# Design review: a nanobody against ribosomal protein uS15

The nanobody covers a mostly helical face of uS15, a protein of the bacterial small ribosomal subunit, where hydrophobic side chains lie among lysines and arginines. All structures and outcomes described here are computed predictions, not laboratory measurements.

Target sequence: MNVSTPETIAAFQKNSNDTGSAPVQIALLTDRINNLTTHFKTHKSDRHSRHGLLKIIRKRQKQLKYLKRTDSEQYYHVIKQLGIRDK

Starting nanobody: EVQLVESGGGTVQPGGSLRLSCEVSGTFSEIDFMGWDRQAPGKQRELVATIIGDDHIVYADSVKGRFAISRDKDKNTVYLEMNNLKPEDTAVYYCDVEVRPPETGRPLGSWGQGTQVTVSS

Here is the predicted structure of the unmutated complex.
């Protein structure tokens, strides 16, 4: 699933000034993960870039755990829209 | 200081199934990457599937939908369920991990000795 489109970001914003909430952050991180995963599949031995991917995955997981704890309805909406597996 | 025990390889006919496993033991605080590569004779080693962190799974396009990777964190074991096997899947399959030793924290990569998978009639 492609993310970072204006439509995807707008679906998670609470208002037009929302650029830092957990849903918006998760959407932006997911887009970056998808791009880095494409690179990883063809450059597996690139240690620097694969550790960058690991860091972004971990950052998204922290945001997801926070969102699940604080607003579970929005959590399930976000993971469904972005194609993220429930944990 | 990391040991890998691979199992589950063998010979099957096209359309068959195999399950590979790789148990990781030794001294480490975290497993950052664990998965499988393969190398057919005369070809470069290629990604098959890997788990990054706890739950981010990446598959090579050639195996997506046919292979399933999973892990058992309690046993530090990674599994590869291979279904609908094709002659093109014939290769040596290597368990491929990267861990963090508790003392240094520097990533340490390790590969198994490999297990042969042969798909032929």
């Amino acid at each position: 699933m492609n993310v970072s489109t204006p439509e995807t970001i707008a679906a998670f914003q609470k208002n037009s000034n929302d650029t830092g909430s957990a849903p918006v952050q998760i959407a932006l991180l997911t887009d970056r993960i998808n791009n880095l995963t494409t690179h990883f599949k063809t450059h597996k031995s690139d240690r620097h870039s694969r550790h960058g991917l690991l860091k972004i995955i971990r950052k998204r997981q922290k945001q997801l755990k926070y969102l699940k704890r604080t607003d579970s309805e929005q959590y399930y909406h976000v993971i469904k829209q972005l194609g993220i597996r429930d944990k | 200081e990391v040991q890998l025990v691979e199992s589950g390889g063998g010979t099957v006919q096209p359309g068959g199934s195999l399950r590979l496993s790789c148990e990781v033991s030794g001294t480490f605080s975290e497993i950052d990457f664990m998965g499988w590569d393969r190398q057919a004779p005369g070809k470069q080693r290629e990604l098959v599937a890997t788990i990054i962190g706890d739950d981010h799974i990446v598959y090579a396009d050639s195996v997506k939908g046919r292979f399933a990777i999973s892990r058992d964190k309690d046993k530090n074991t990674v599994y590869l369920e291979m279904n609908n096997l094709k002659p093109e899947d014939t290769a040596v399959y290597y368990c491929d991990v990267e861990v963090r030793p508790p003392e240094t924290g520097r990533p340490l990569g390790s590969w198994g000795q490999g297990t042969q998978v042969t798909v032929s009639s």

Numbering runs sequentially along each chain, not by an antibody scheme, and residues belong to the binder unless marked as the target's. Each design is built on and compared with the reference, the best design so far, which is initially the starting nanobody.

## 1. Position 54

With aspartate 54 to valine in CDR2, predicted recognition of the target is essentially intact. Asp54 only grazes target Lys87, and Val54 only grazes target Gln61, which suggests a peripheral position. The edit is not kept.

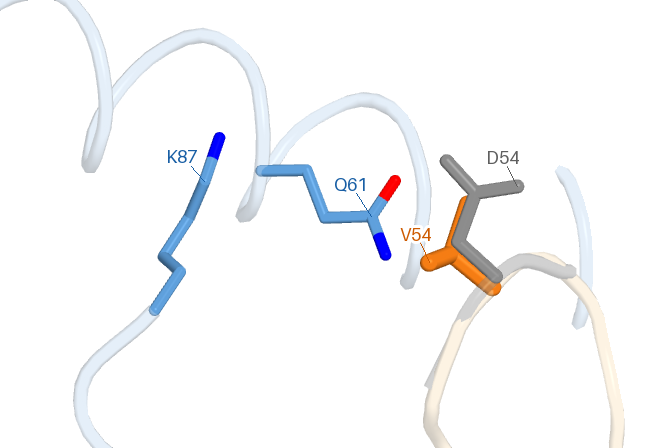
Aspartate 54 to valine, with the old side chain gray, the new one orange, and target Gln61 and Lys87 blue. Dashes in these pictures mark polar contacts in a single prediction; the text follows the consensus of the predictions, so the two can differ.

## 2. Positions 33, 56 and 109

With phenylalanine 33 to methionine in CDR1, histidine 56 to phenylalanine in CDR2 and glycine 109 to aspartate in CDR3, the modelled grip on the target tightens.

Met33 keeps the contact with target Arg50 and trades target Leu54 for Phe40 and Lys44. Phe56 rests on target Ile33 and Ile57 as histidine did, but loses the hydrogen bond to target Thr37. Where glycine had no lasting contact, Asp109 forms salt bridges with target Arg47 and Arg50. Both packing and charge pairing may help, but no edit is isolated. This design becomes the reference.

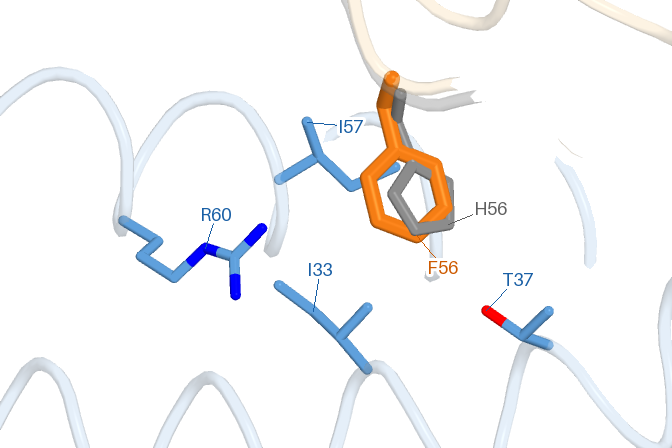
Histidine 56 to phenylalanine, with target Ile33, Thr37, Ile57 and Arg60.

## 3. Positions 56, 96 and 107

In the presence of phenylalanine 56 to leucine and the CDR3 edits aspartate 96 to lysine and proline 107 to tryptophan, predicted binding appears greatly diminished.

In the reference, Phe56 covers the target isoleucines, Asp96 pairs with target Lys44, and Pro107 meets target His51 and makes a backbone hydrogen bond with target Arg47. The variant cannot be placed reliably, so repulsion between Lys96 and target Lys44 is only a plausible cause. The reference stands.

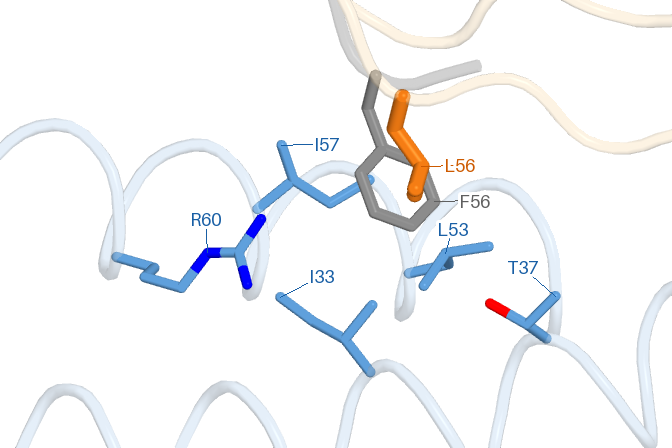
Phenylalanine 56 to leucine, with target Ile33, Thr37, Leu53, Ile57 and Arg60.

## 4. Positions 55, 96 and 107

With aspartate 55 to glutamate in CDR2, aspartate 96 to leucine and proline 107 to isoleucine, computed recognition is far poorer.

No dependable pose emerges. Glutamate preserves the charge of Asp55, which lies against target Lys87, whereas leucine cannot form the salt bridge to target Lys44, and losing proline may loosen CDR3. None of the edits is kept.

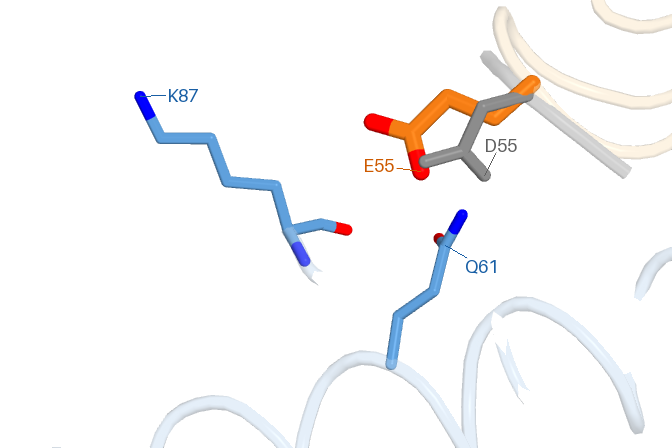
Aspartate 55 to glutamate, with target Gln61 and Lys87.

## 5. Positions 52, 53 and 55

With isoleucine 52 to arginine, glycine 53 to alanine and aspartate 55 to asparagine, all in CDR2, the predicted grip loosens sharply.

In the reference, Ile52 sits among target Phe40, Leu53, Leu54 and Ile57, Gly53 brushes target Leu54, and Asp55 meets target Lys87. The variant's placement is uncertain, but a charge in that hydrophobic patch is a likely cost. The reference is unchanged.

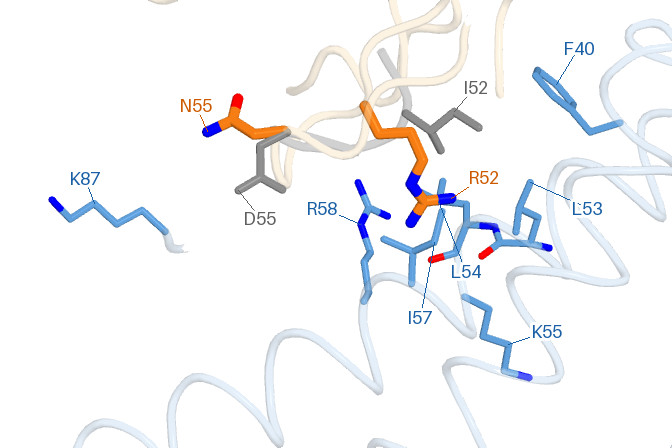
Isoleucine 52 to arginine and aspartate 55 to asparagine, laid onto the reference pose, with target residues including Phe40, Leu53, Ile57 and Lys87.

## 6. Positions 56, 58 and 100

Given phenylalanine 56 to valine, valine 58 to isoleucine in CDR2 and arginine 100 to tyrosine in CDR3, modelled binding appears much diminished.

Val56 keeps target Ile57 but misses Ile33. Ile58 keeps target Thr37 but loses Phe40 and Lys41. Tyr100 removes a positive charge near target Arg58 yet finds no stable partner. The binder shifts, and framework Asp37 loses its salt bridge to target Lys44. A poorer CDR2 fit may be responsible, and the edits are dropped.

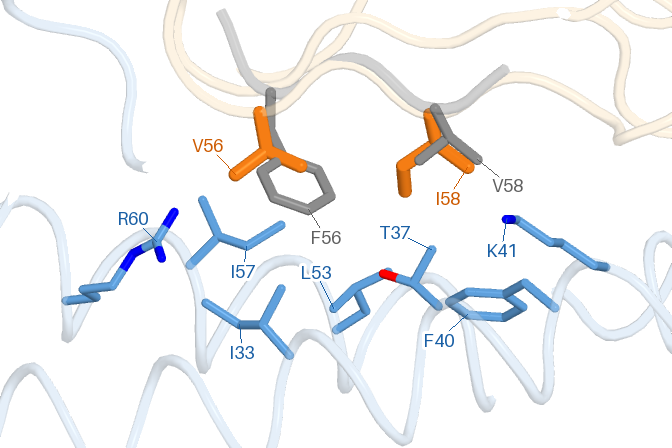
Valine 58 to isoleucine and phenylalanine 56 to valine, with target residues including Ile33, Thr37, Phe40 and Ile57.

## 7. Positions 52, 56 and 98

With isoleucine 52 to asparagine, phenylalanine 56 to leucine and glutamate 98 to aspartate in CDR3, predicted recognition is far poorer.

There is no trustworthy pose to inspect. Asparagine puts a polar group where Ile52 met hydrophobic residues, and leucine removes the ring at 56. The shorter Asp98 may miss Glu98's salt bridge to target Arg50 and hydrogen bond to target His51. The reference holds.

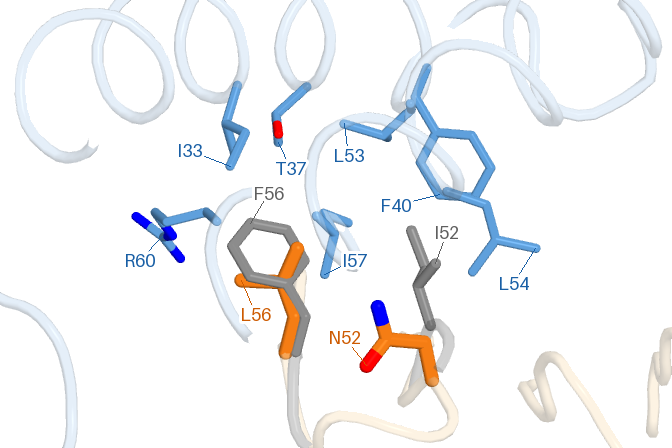
Isoleucine 52 to asparagine and phenylalanine 56 to leucine, laid onto the reference pose, with target residues including Ile33, Phe40, Leu53 and Ile57.

## 8. Position 33

The computed grip of the methionine 33 to tryptophan variant loosens. Met33 touches target Phe40, Lys44 and Arg50, while Trp33 lies against target Arg50 and His51. The rigid ring probably cannot follow methionine's flexible path toward target Phe40. Met33 stays.

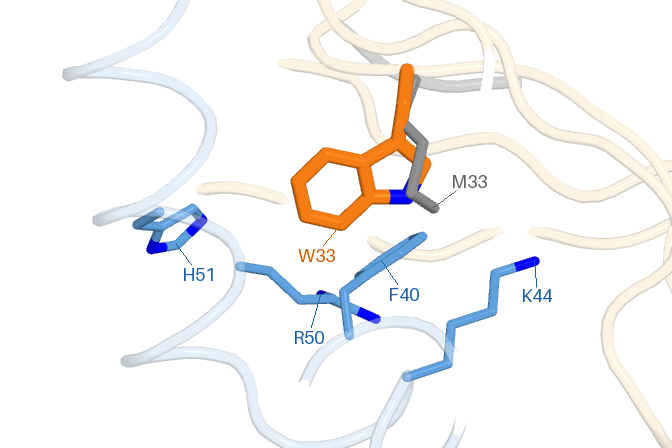
Methionine 33 to tryptophan, with target Phe40, Lys44, Arg50 and His51.

## 9. Positions 50, 58 and 100

In the presence of threonine 50 to methionine in CDR2, valine 58 to leucine and arginine 100 to glutamine, predicted binding appears strongly diminished.

Met50 still touches target Phe40 but lacks threonine's hydrogen bond to target Lys44. Leu58 loses target Lys41, and Gln100 makes no lasting contact. Met33 and Ile52 also come off target Phe40, suggesting that the larger side chains crowd their neighbours. The edits are discarded.

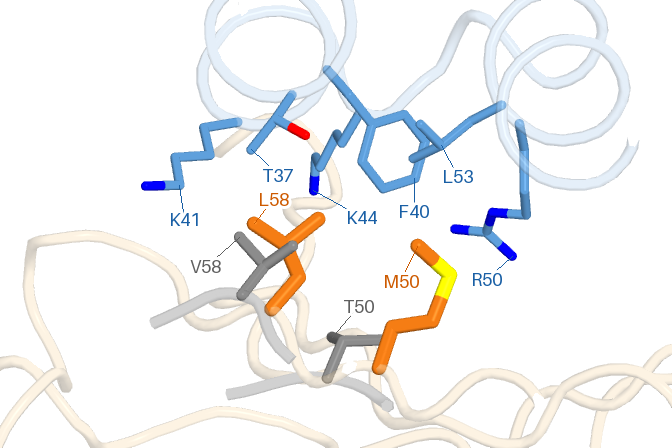
Valine 58 to leucine and threonine 50 to methionine, with target residues including Thr37, Phe40, Lys41 and Lys44.

## 10. Position 52

In the isoleucine 52 to leucine variant, modelled recognition is better. Leu52 keeps target Phe40, Leu53 and Ile57 and exchanges target Leu54 for Arg50, while Glu98 gains packing against target His51. Moving the side chain's branch point seems to improve the fit while keeping it hydrophobic. This is the new reference.

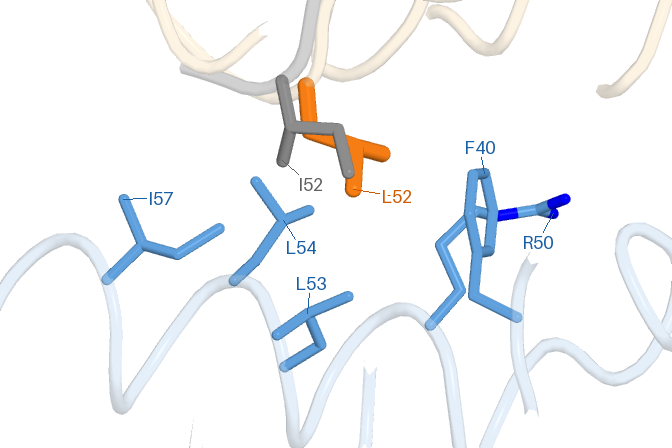
Isoleucine 52 to leucine, with target Phe40, Arg50, Leu53, Leu54 and Ile57.

## 11. Positions 55, 96 and 109

With aspartate 55 to glycine, aspartate 96 to histidine and aspartate 109 to glutamate, the predicted grip loosens greatly.

In the reference, Asp55 has a backbone hydrogen bond with target Arg85, Asp96 pairs with target Lys44, and Asp109 with target Arg47 and Arg50. As in the earlier designs replacing Asp96, no reliable pose results. This points to that acid, although other edits accompany it each time. The reference is retained.

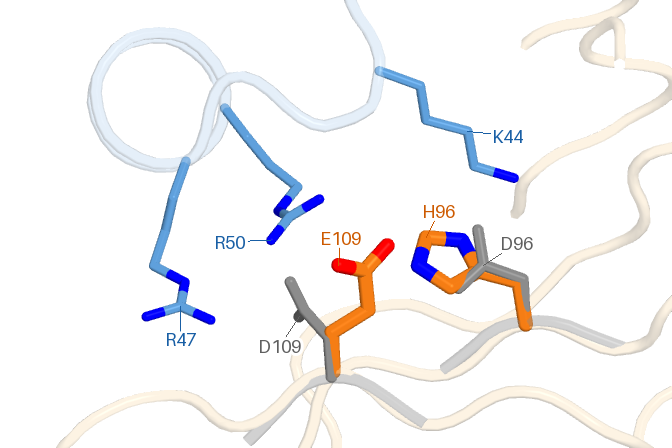
Aspartate 109 to glutamate and aspartate 96 to histidine, laid onto the reference pose, with target Lys44, Arg47 and Arg50.

## 12. Positions 32, 53 and 109

Given aspartate 32 to isoleucine in CDR1, glycine 53 to asparagine and aspartate 109 to leucine, computed binding appears severely diminished.

The edits remove the acids that pair with target Arg58 (Asp32) and with target Arg47 and Arg50 (Asp109), and add bulk near target Leu54. Lost charge pairing is a reasonable explanation, but the pose is too uncertain to confirm it. Nothing carries forward.

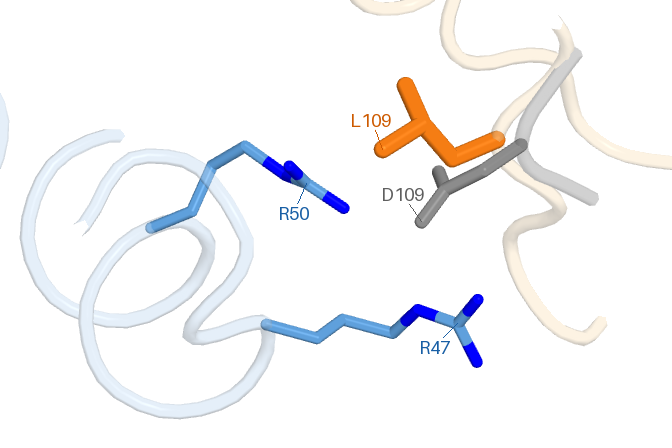
Aspartate 109 to leucine, laid onto the reference pose, with target Arg47 and Arg50.

## 13. Positions 32, 54 and 101

With aspartate 32 to threonine, aspartate 54 to glutamate and proline 101 to arginine in CDR3, predicted recognition is better.

Thr32 stays against target Leu54 but gives up the salt bridge to target Arg58, and Glu98 loses its bridge to target Arg47. Positions 54 and 101 have no persistent target contact before or after. The contacts do not explain the gain. All three edits enter the reference.

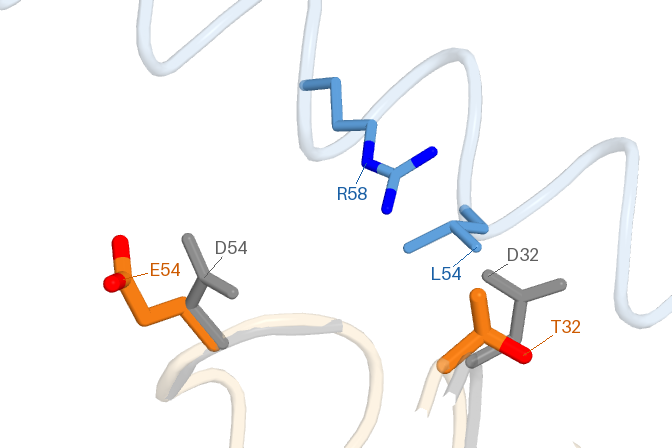
Aspartate 32 to threonine and aspartate 54 to glutamate, with target Leu54 and Arg58.

## 14. Position 56

The modelled grip of the phenylalanine 56 to tyrosine variant neither tightens nor loosens appreciably. The ring still covers target Ile33 and Ile57, and its hydroxyl adds a hydrogen bond to target Thr37, which perhaps only repays the cost of shedding water. Phe56 is kept.

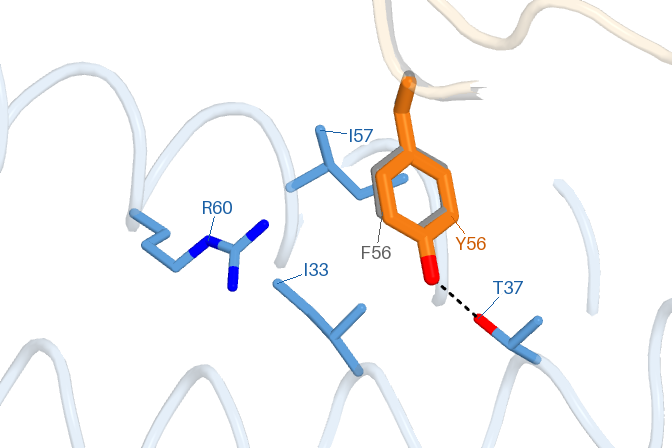
Phenylalanine 56 to tyrosine, with target Ile33, Thr37, Ile57 and Arg60.

## 15. Position 50

In the presence of threonine 50 to glutamine, predicted binding appears diminished. Gln50 still lies against target Phe40 and Lys44 but, like Met50, lacks the hydrogen bond to that lysine. A hydroxyl on a short side chain seems better placed, and Thr50 remains.

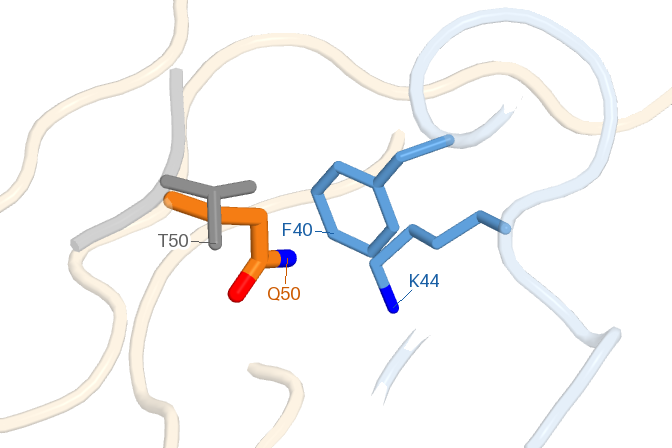
Threonine 50 to glutamine, with target Phe40 and Lys44.

## 16. Position 56

In the phenylalanine 56 to isoleucine variant, computed recognition is poorer. Like Val56, Ile56 touches target Ile57 but not Ile33, suggesting that a ring spans the pair better. Leu52 gains contact with target Leu54, while Glu98 loses its packing against target His51. The edit is not adopted.

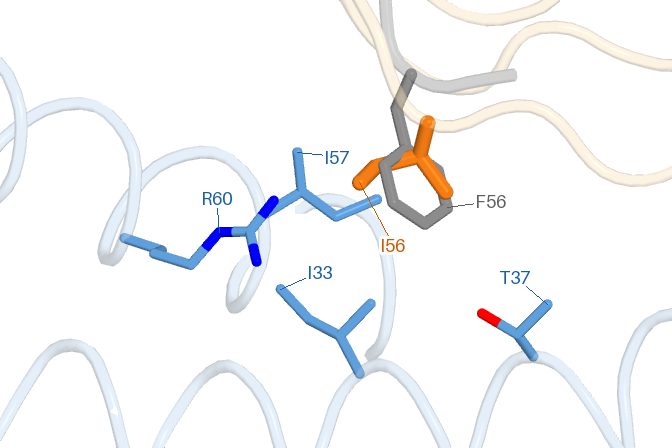
Phenylalanine 56 to isoleucine, with target Ile33, Thr37, Ile57 and Arg60.

## What the target asks of a binder

Design 13 is the best overall and is predicted to bind far better than the start. It accumulates Thr32, Met33, Leu52, Glu54, Phe56, Arg101 and Asp109.

Final sequence: EVQLVESGGGTVQPGGSLRLSCEVSGTFSEITMMGWDRQAPGKQRELVATILGEDFIVYADSVKGRFAISRDKDKNTVYLEMNNLKPEDTAVYYCDVEVRRPETGRPLDSWGQGTQVTVSS

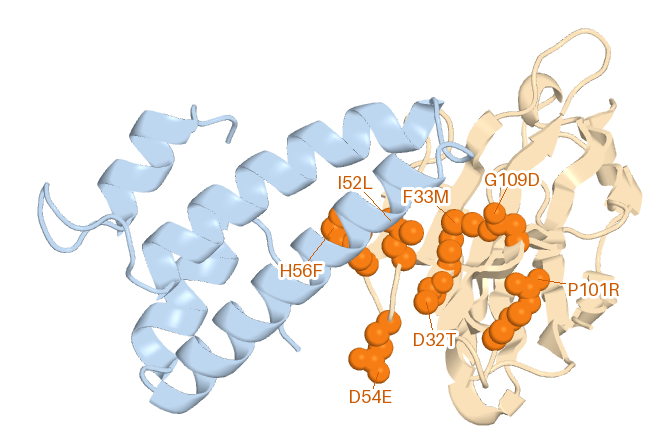
The final complex, with the target pale blue, the binder pale orange and side chains that differ from the start as orange spheres.

The predictions favor closely fitted packing around target Phe40 and Ile57. Single edits support leucine over isoleucine at 52, methionine over tryptophan at 33, threonine over glutamine at 50, and phenylalanine or tyrosine at 56. Combined edits suggest keeping the small Val58.

They also favor acids facing the target's basic residues: Asp37 and Asp96 at target Lys44, Glu98 at target Arg50, and Asp109 at target Arg47 and Arg50. This evidence comes from contacts and combined edits only. Not every acid is needed, since Asp32 and Asp54 can be replaced.

The predictions argue against polar or charged residues at 52, extra bulk at 50 and 58, short branched side chains at 56, and removal of the CDR3 acids.